# Pairing a minibinder with a strand and helix of 6-carboxy-5,6,7,8-tetrahydropterin synthase

A surface that mixes exposed backbone, small nonpolar groups and charges asks a binder to satisfy several kinds of chemistry at once. This site on 6-carboxy-5,6,7,8-tetrahydropterin synthase from Actinomycetes is such a surface: a strand lies beside a helix, both rich in alanine and flanked by charged side chains. All structures and binding effects here are computed rather than measured, and may be mistaken.

Target sequence: MMIEIGGGPFVFSAAHAGLHEGEFEPLHGHTFSVTARLIGGLDEAGMVVDFHLVKDALAAVIAPLRRRTLMPTRPLGGSCWREDDQIFIECGLKRYSLPVQDVVLLPVVNTTTEAIAAYLLQQFLTRIDDDLRIERVELTLSEAPDTAATAAADVPSAEHSVAATSSCETGPRR

Starting binder, 63 residues: SNRGKMIKKEISLDESDDFYEYILTVRGIFSNGSSVELTKRVPKSITEAEVEEKALEFLAELQ

Modelled complex:
Amino acid sequence: MMIEIGGGPFVFSAAHAGLHEGEFEPLHGHTFSVTARLIGGLDEAGMVVDFHLVKDALAAVIAPLRRRTLMPTRPLGGSCWREDDQIFIECGLKRYSLPVQDVVLLPVVNTTTEAIAAYLLQQFLTRIDDDLRIERVELTLSEAPDTAATAAADVPSAEHSVAATSSCETGPRR
Amino acid sequence: SNRGKMIKKEISLDESDDFYEYILTVRGIFSNGSSVELTKRVPKSITEAEVEEKALEFLAELQ
């Protein structure tokens, strides 16, 4: 069984600058689109996930990023720190100073589409994981129609792995 | 949730439905049996060195 939530209201605009070879590219913005897919079995009541719970969780993880500048806490080869009400971030020949209220610090080394997707996935998982028969969660972040990344998590089946089974490896498939 | 330590990593580069792009997938498998992966389209002009660099970045983000 699969549930898919995304499009429409699950967008946010944010600014960022990626790191390339130890230098920040120019600071710029995107309108990001987020899609979440939840794959799992049915419970005894025939429920996988409350549709409203998933929508609320997805909205909650994107809301803090809306209309903010996204910065890495550990820029590769650089530094990030706070003084009073300013966030400073520097790498190579560039330095930014921004009001704390305008910045969201992500626990990443580079604010790439894939890094932001992985971050959002982790935040999303904290909001939906306890009572669900979820086997896999996918979160796709798109910054443009032709530029997207998907972060996904698989959890071990809690069903019953009572017999030891060695499966043949299967190639990844699409 | 705490996934433990990453014990295996897998990297693949596959054809996409776009003639000009590959699909790069980097997957980490953790000691608790869970896995996390990142998938992104990359231009076919990407070099082997650039693939390795992106894979290392992806692995760093998967922790």
């Amino acid at each position: 069984m699969m549930i898919e939530i995304g499009g429409g209201p699950f967008v946010f605009s944010a600014a960022h600058a990626g790191l390339h070879e130890g230098e920040f590219e120019p600071l710029h913005g995107h309108t990001f689109s987020v899609t979440a897919r939840l794959i799992g079995g049915l419970d005894e009541a025939g429920m996988v996930v409350d549709f409203h719970l998933v929508k609320d969780a997805l909205a909650a993880v994107i809301a803090p990023l809306r209309r903010r500048t996204l910065m890495p806490t550990r820029p590769l080869g650089g530094s990030c720190w706070r003084e009073d009400d300013q966030i400073f971030i520097e790498c190579g020949l560039k330095r930014y100073s921004l009001p704390v209220q305008d910045v969201v610090l992500l626990p990443v080394v580079n604010t790439t589409t894939e890094a932001i997707a992985a971050y959002l996935l982790q935040q999303f998982l904290t909001r939906i994981d306890d009572d669900l028969r979820i086997e896999r969660v996918e979160l796709t972040l798109s910054e443009a129609p032709d530029t997207a990344a998907t972060a996904a998590a698989d959890v071990p089946s809690a069903e019953h792995s009572v017999a030891a089974t060695s499966s043949c490896e299967t190639g990844p498939r699409r | 949730s705490n996934r433990g330590k990453m014990i295996k990593k897998e990297i693949s580069l596959d054809e996409s439905d776009d003639f000009y792009e590959y699909i790069l997938t980097v997957r980490g498998i953790f000691s608790n049996g869970s896995s996390v992966e990142l998938t992104k389209r990359v231009p076919k002009s990407i070099t082997e060195a650039e693939v390795e660099e992106k894979a290392l970045e992806f692995l760093a983000e998967l922790q």

The binder's third strand pairs with the target's strand through backbone hydrogen bonds to T150, A152 and D154, while its helix lies against the target's helix. Each variant makes a substitution in the baseline, the best binder up to that point.

## K40V

Binder K40, on the third strand, rests against target A149 and E114 and forms a salt bridge with the latter. Under K40V, interaction with the target is predicted to be disfavoured. No reliable bound arrangement emerges. Valine has neither the reach nor the charge of lysine, so loss of the salt bridge is the likely cause.

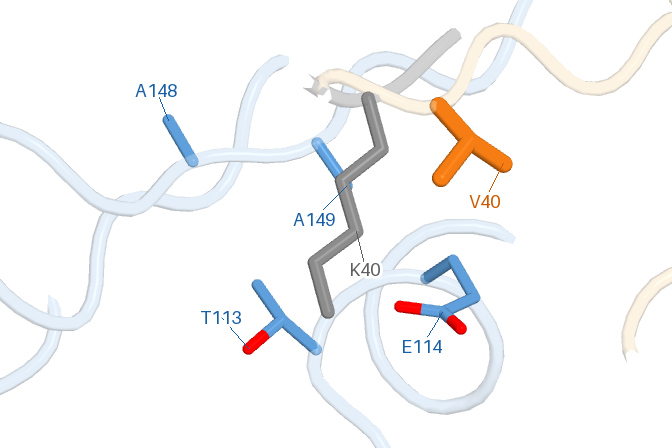
K40V laid onto the baseline pose, with the old side chain in gray, the new one in orange, and target T113, E114, A148 and A149 in blue. Each close-up shows one of several predicted models, with close polar atoms joined by dashes; the description keeps to bonds found in a majority of the models.

## V36E

Binder V36, also on the third strand, lies against target A153. With V36E, the binder is expected to grip the target far worse. Its placement becomes uncertain, probably because a carboxylate would have to shed water in a nonpolar spot with no compensating charge.

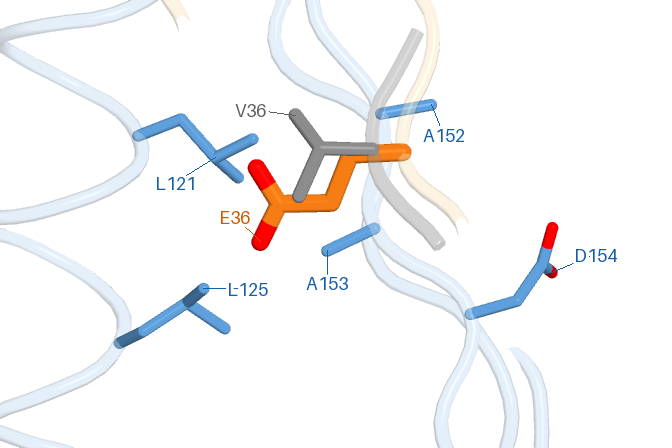
V36E laid onto the baseline pose, near target L121, L125 and A153.

## E57V

E57, on the binder's helix, holds its negative charge close to that of target E114. The computed verdict on E57V is greatly improved binding, and the variant becomes the baseline.

V57 touches target A115 and the binder shifts. Binder K54 gains a salt bridge to target E114, binder F58 meets target A118, and binder R3 hydrogen-bonds to target Q122. Binder R27 loses its salt bridge to target D154, while binder E37 moves away from that like charge and from target A152. Replacing a repulsion with a nonpolar contact plausibly lets the helices settle together.

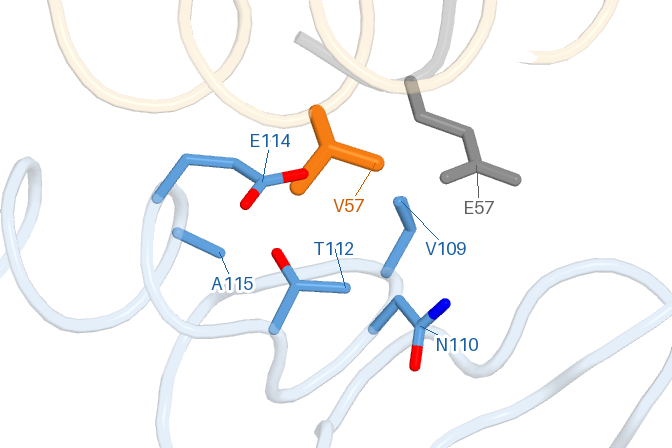
E57V among target V109, N110, E114 and A115.

## E21T

E21, on the binder's second strand, makes no lasting contact with the target. For E21T, the predicted result is a large loss relative to the baseline. T21 makes no lasting contact either, yet the binder moves: its F58 leaves target A118 and A151, and its L62 leaves A118. The local contacts do not explain this distant effect.

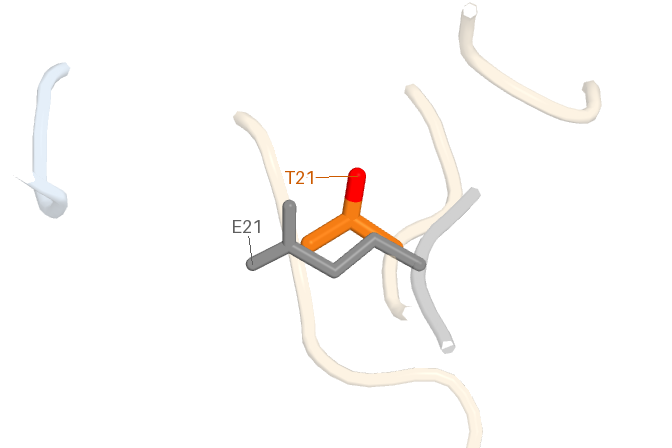
E21T, with no target residue near enough to be drawn.

## K40V on the E57V baseline

Binder K40 still touches target A149, and now shares target E114 with binder K54. The K40V substitution severely compromises predicted affinity. The variant has no dependable docking position, which suggests that the helix lysine cannot stand in for the strand lysine.

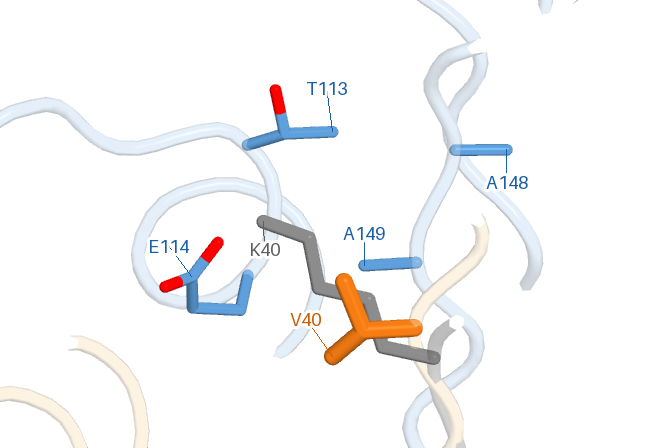
K40V beside target T113, E114, A148 and A149.

## L38Q

Binder L38 projects from the third strand and leans on target E114. Owing to L38Q, the modelled complex weakens sharply, and its geometry becomes uncertain. Glutamine is close to leucine in size, so the likely difficulty is a polar amide enclosed where hydrocarbon fits better.

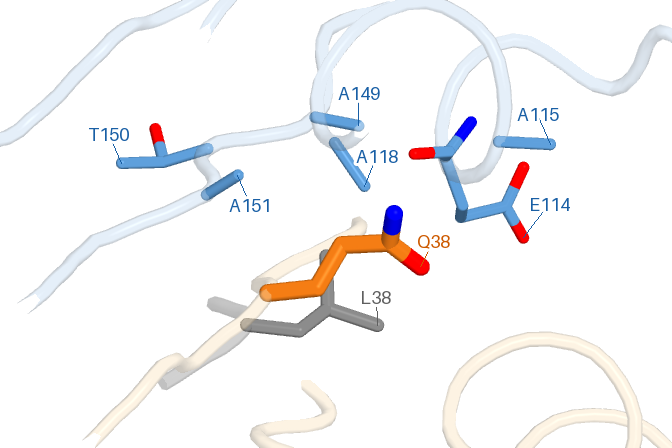
L38Q with target E114, A115, A118 and A151.

## K54N

K54, on the binder's helix, lies along target E114 and pairs with its charge. Under K54N, interaction is predicted to be strongly disfavoured. No well-defined complex results. Asparagine is short and neutral, and the outcome suggests that this glutamate is best served by both binder lysines together.

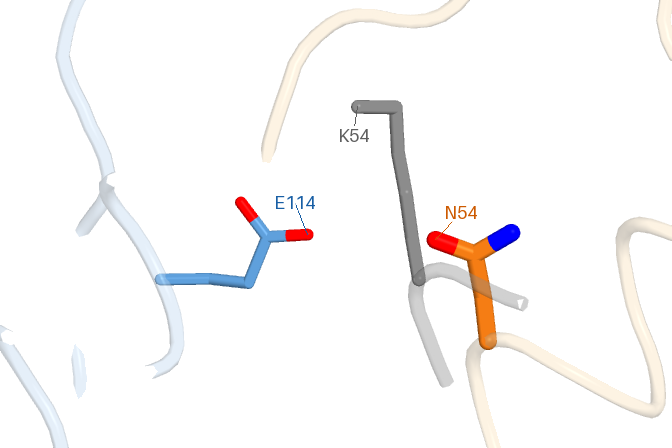
K54N beside target E114.

## N32I

Binder N32, in the loop before the third strand, only grazes target P156. With N32I, the binder's computed grip is far worse, and it cannot be placed with confidence. So faint a contact hardly explains the loss. Asparagine tolerates turn conformations that isoleucine resists, so the loop's shape may suffer.

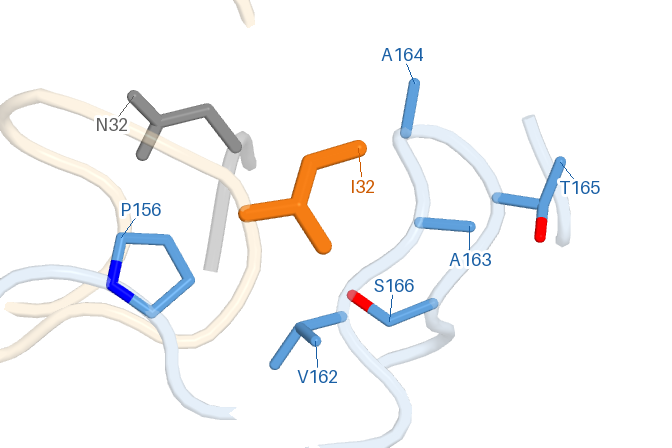
N32I laid onto the baseline pose, near target P156 and V162 to S166.

## V57N

V57, on the binder's helix, sits against target A115. The predicted verdict on V57N is greatly worsened binding. N57 finds no steady partner, binder F58 leaves target A151, and binder L62 leaves target Q122. Binder R27 and E37 recover their starting contacts around target D154 and A152. Since asparagine is also neutral, valine's advantage appears to involve its nonpolar surface as well as the removal of a charge.

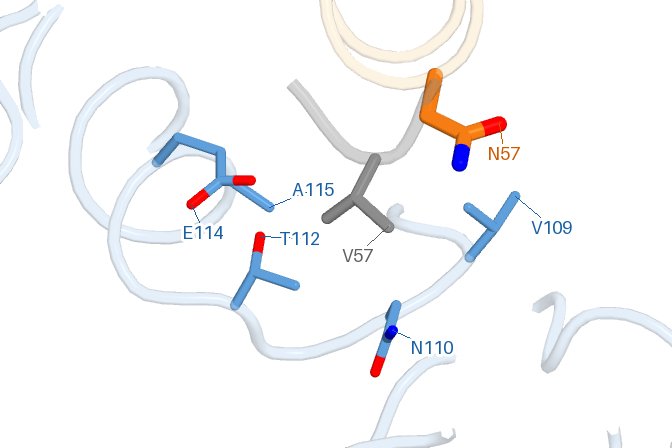
V57N among target V109, N110, E114 and A115.

## S35Y

Binder S35, on the third strand, pairs backbone to backbone with target D154 and makes a further hydrogen bond to it. For S35Y, predicted binding is roughly at parity with the baseline, and serine stays.

Y35 keeps the backbone pairing, lies against target D154 and hydrogen-bonds to target R136. As the binder shifts, its R3 trades target Q122 for the backbone of D154. The strand pairing, which either residue supplies, may matter more here than the side chain.

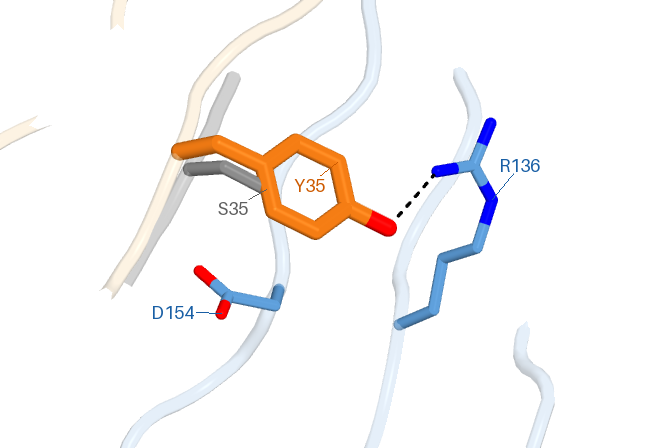
S35Y with target R136 and D154.

## R3K

R3, in a loop near the binder's amino terminus, hydrogen-bonds to target Q122. The R3K substitution is expected to compromise affinity severely. The binder shifts, and K3 scarcely reaches that glutamine. The charge is unchanged, so arginine's length and its broad array of hydrogen-bond donors are probably what count.

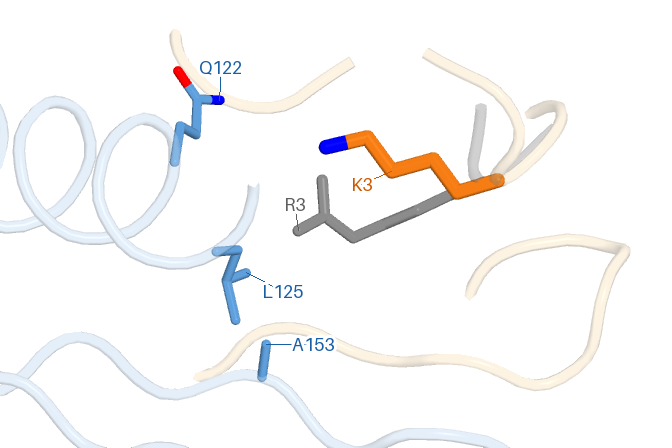
R3K near target Q122, L125 and A153.

## S34Y

Binder S34, early in the third strand, contacts target P156. Owing to S34Y, the predicted complex weakens greatly. Y34 spreads across target A153, V155 and P156, but the binder is displaced and its L62 loses target Q122. The ring may win its local contacts at the expense of the wider fit.

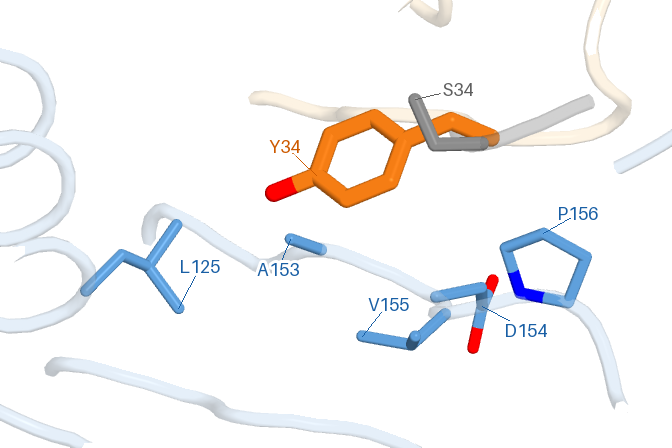
S34Y with target L125, A153, V155 and P156.

## L62F

L62, near the end of the binder's helix, touches target A118 and Q122. Under L62F, interaction is predicted to be favoured, and the baseline becomes E57V+L62F.

F62 keeps both contacts and extends to target L121, while binder E61 gains a backbone hydrogen bond with target Q122. The small target alanine probably leaves room for a flat ring to cover more nonpolar surface without unseating the binder.

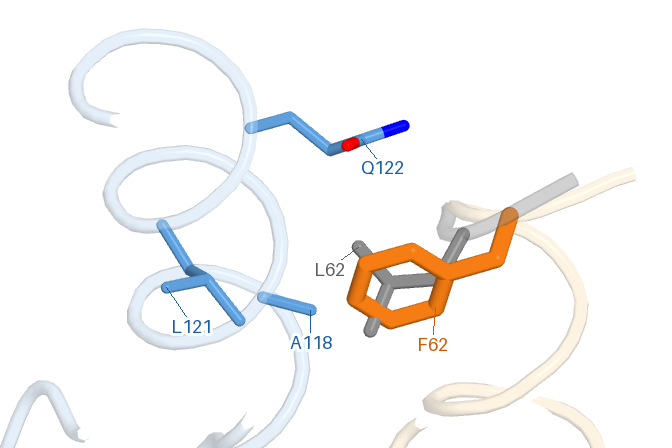
L62F against target A118, L121 and Q122.

## N2R

Binder N2, in the amino-terminal loop, only brushes target R174. With N2R, the binder is expected to grip about the same, and the substitution is not retained. R2 forms a salt bridge with target D130 in a shifted pose. An ion pair at a chain end may recover little more than it costs in hydration and mobility.

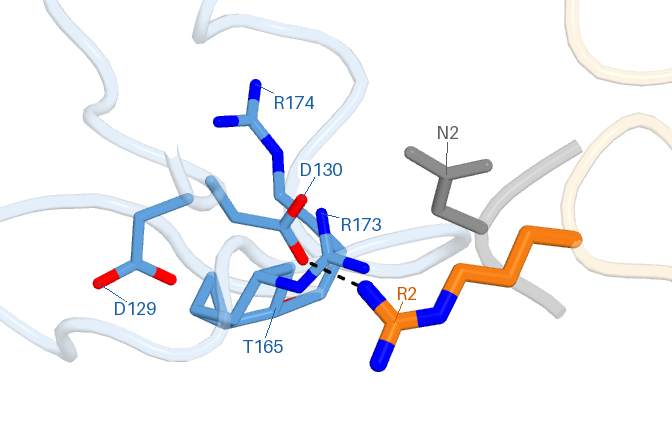
N2R near target D129, D130, R173 and R174.

## E61L

E61, on the binder's helix, touches target A118 and makes a backbone hydrogen bond with target Q122. The computed verdict on E61L is essentially steady binding, so the baseline stands.

L61 keeps those contacts and adds target P107, V108 and Y119. The pose changes, however: binder F62 loses target L121 and Q122, and binder K54 lies less closely along target E114. The gains and losses plausibly cancel.

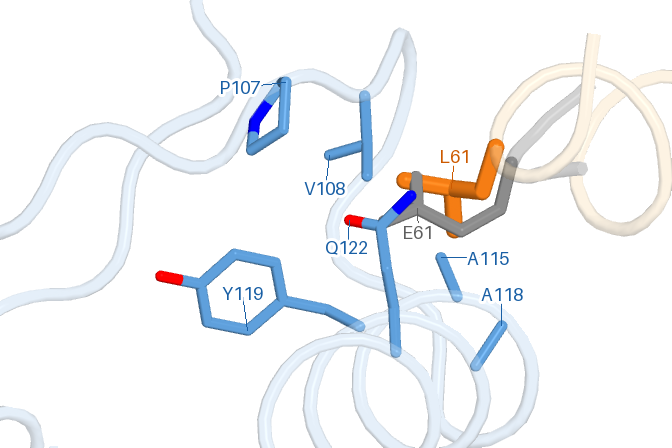
E61L among target P107, V108, A118, Y119 and Q122.

## K40V on the E57V+L62F baseline

Binder K40 continues to bridge to target E114 and touch target A149. For K40V, the predicted result is a large loss against the baseline. V40 retains A149, but the salt bridge is gone, the binder shifts, and its V57 leaves target A115. As on the earlier baselines, a small nonpolar group seems unable to replace the charge pair.

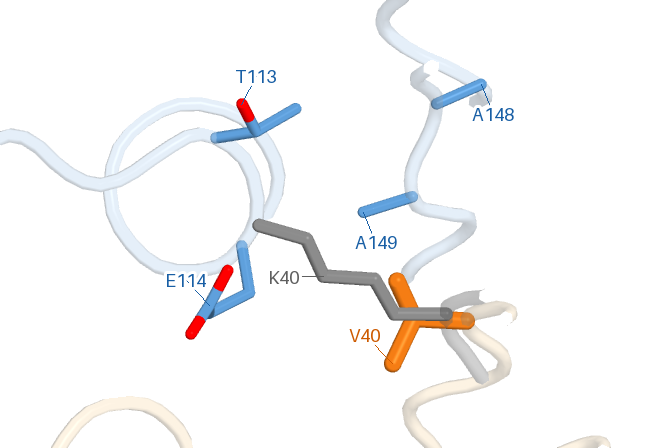
K40V with target T113, E114, A148 and A149.

## V36L

Binder V36 meets target A153 across the paired strands. The V36L substitution compromises modelled affinity. L36 still touches that alanine, binder L56 reaches target L76, and binder V57 gains target V109 and N110. Against this, binder F62 leaves target L121, binder E61 loses its hydrogen bond with target Q122, and binder K54 no longer lies snugly on target E114. The longer side chain may alter how the neighbouring helix sits, so size seems to matter here along with polarity.

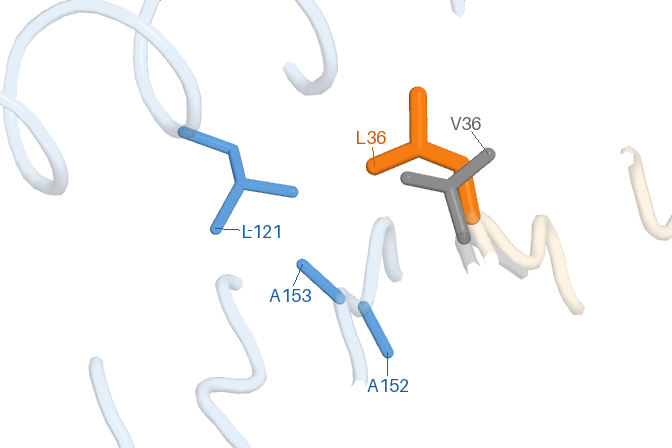
V36L beside target L121, A152 and A153.

## E61V

Binder E61 still rests on target A118, with its backbone hydrogen bond to target Q122. Owing to E61V, the complex is predicted to strengthen, and the substitution joins the baseline.

V61 keeps A118 but not the hydrogen bond. In the shifted pose, binder L56 meets target L76 and binder V57 gains target V109 and N110. Binder K40, K54 and F62 lose close packing with target A149, E114 and L121 respectively, although both salt bridges survive. Leucine also removes the charge without a gain, so valine's compact shape is the likelier advantage. Similar contact changes accompany the loss with V36L, which leaves the explanation incomplete.

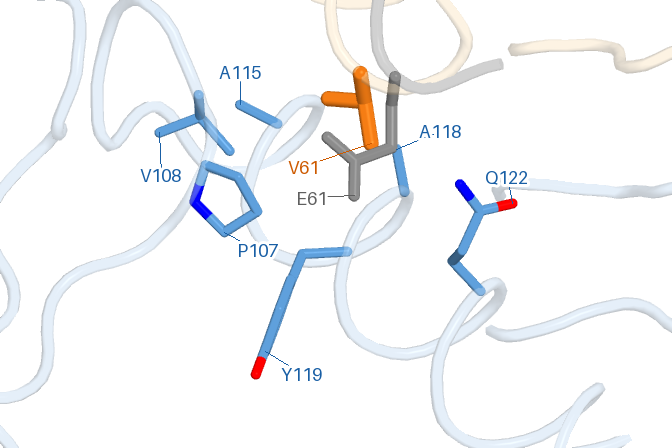
E61V among target V108, A115, A118, Y119 and Q122.

## V57L

V57, on the binder's helix, now nestles among target V109, N110 and A115. Under V57L, interaction is predicted to be disfavoured. L57 keeps only V109. Binder K40 draws closer to target E114, but binder L56 leaves target L76, and hydrogen bonds from binder R3 to target Q122 and from the binder's A60 backbone to target R74 disappear. Leucine is suitably nonpolar but probably fits this recess less well than valine.

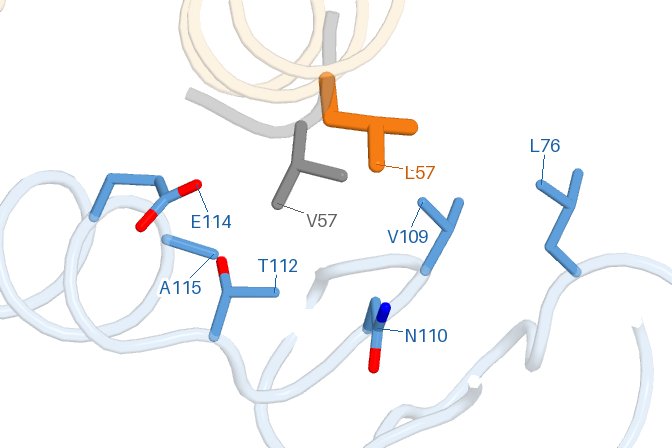
V57L with target L76, V109, N110 and A115.

## E57V+L62F+E61V

The best design overall carries E57V+L62F+E61V, all on the binder's helix. It is predicted to bind far better than the starting binder, and its interface is modelled with confidence.

Final sequence: SNRGKMIKKEISLDESDDFYEYILTVRGIFSNGSSVELTKRVPKSITEAEVEEKALVFLAVFQ

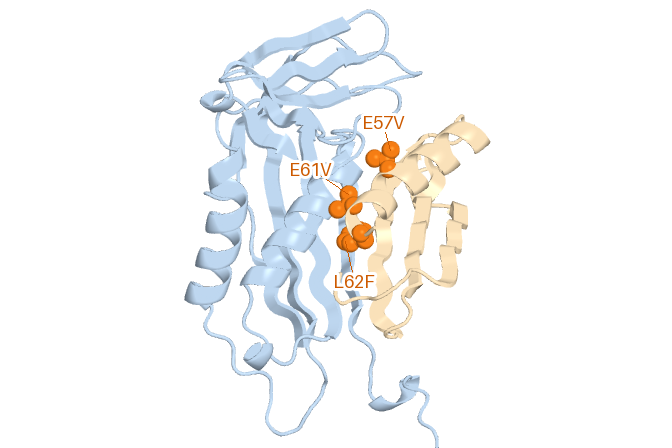
The whole final complex, with the target in pale blue, the binder in pale orange, and the side chains of E57V+L62F+E61V as orange spheres.

## What this target asks of a binder

The predictions favour a paired strand supported by a closely fitted helix. Binder S35, E37 and T39 bond to the backbone of target D154, A152 and T150, and binder E37 adds a salt bridge to target R136. Between them, the binder does best with a compact valine at 36 and a nonpolar leucine at 38. Target E114 is best met by long, positive side chains at binder positions 40 and 54, and target Q122 by arginine at binder position 3.

On the binder's helix, the favoured side chains are nonpolar and matched in size to their sites: valine at 57 against target V109, N110 and A115, with valine at 61 and phenylalanine at 62 joining binder F58 around target A118.

The predictions argue against an acid or a polar amide at binder position 57, a charge at 36, an amide at 38, and the loss of either bridging lysine. They also disfavour leucine at 36 or 57 and a bulky ring at 34, and they support keeping binder E21 and N32 although neither makes much contact. Added contacts, as with S35Y, N2R and E61L, need not improve predicted binding, so each is best weighed against what happens across the rest of the interface.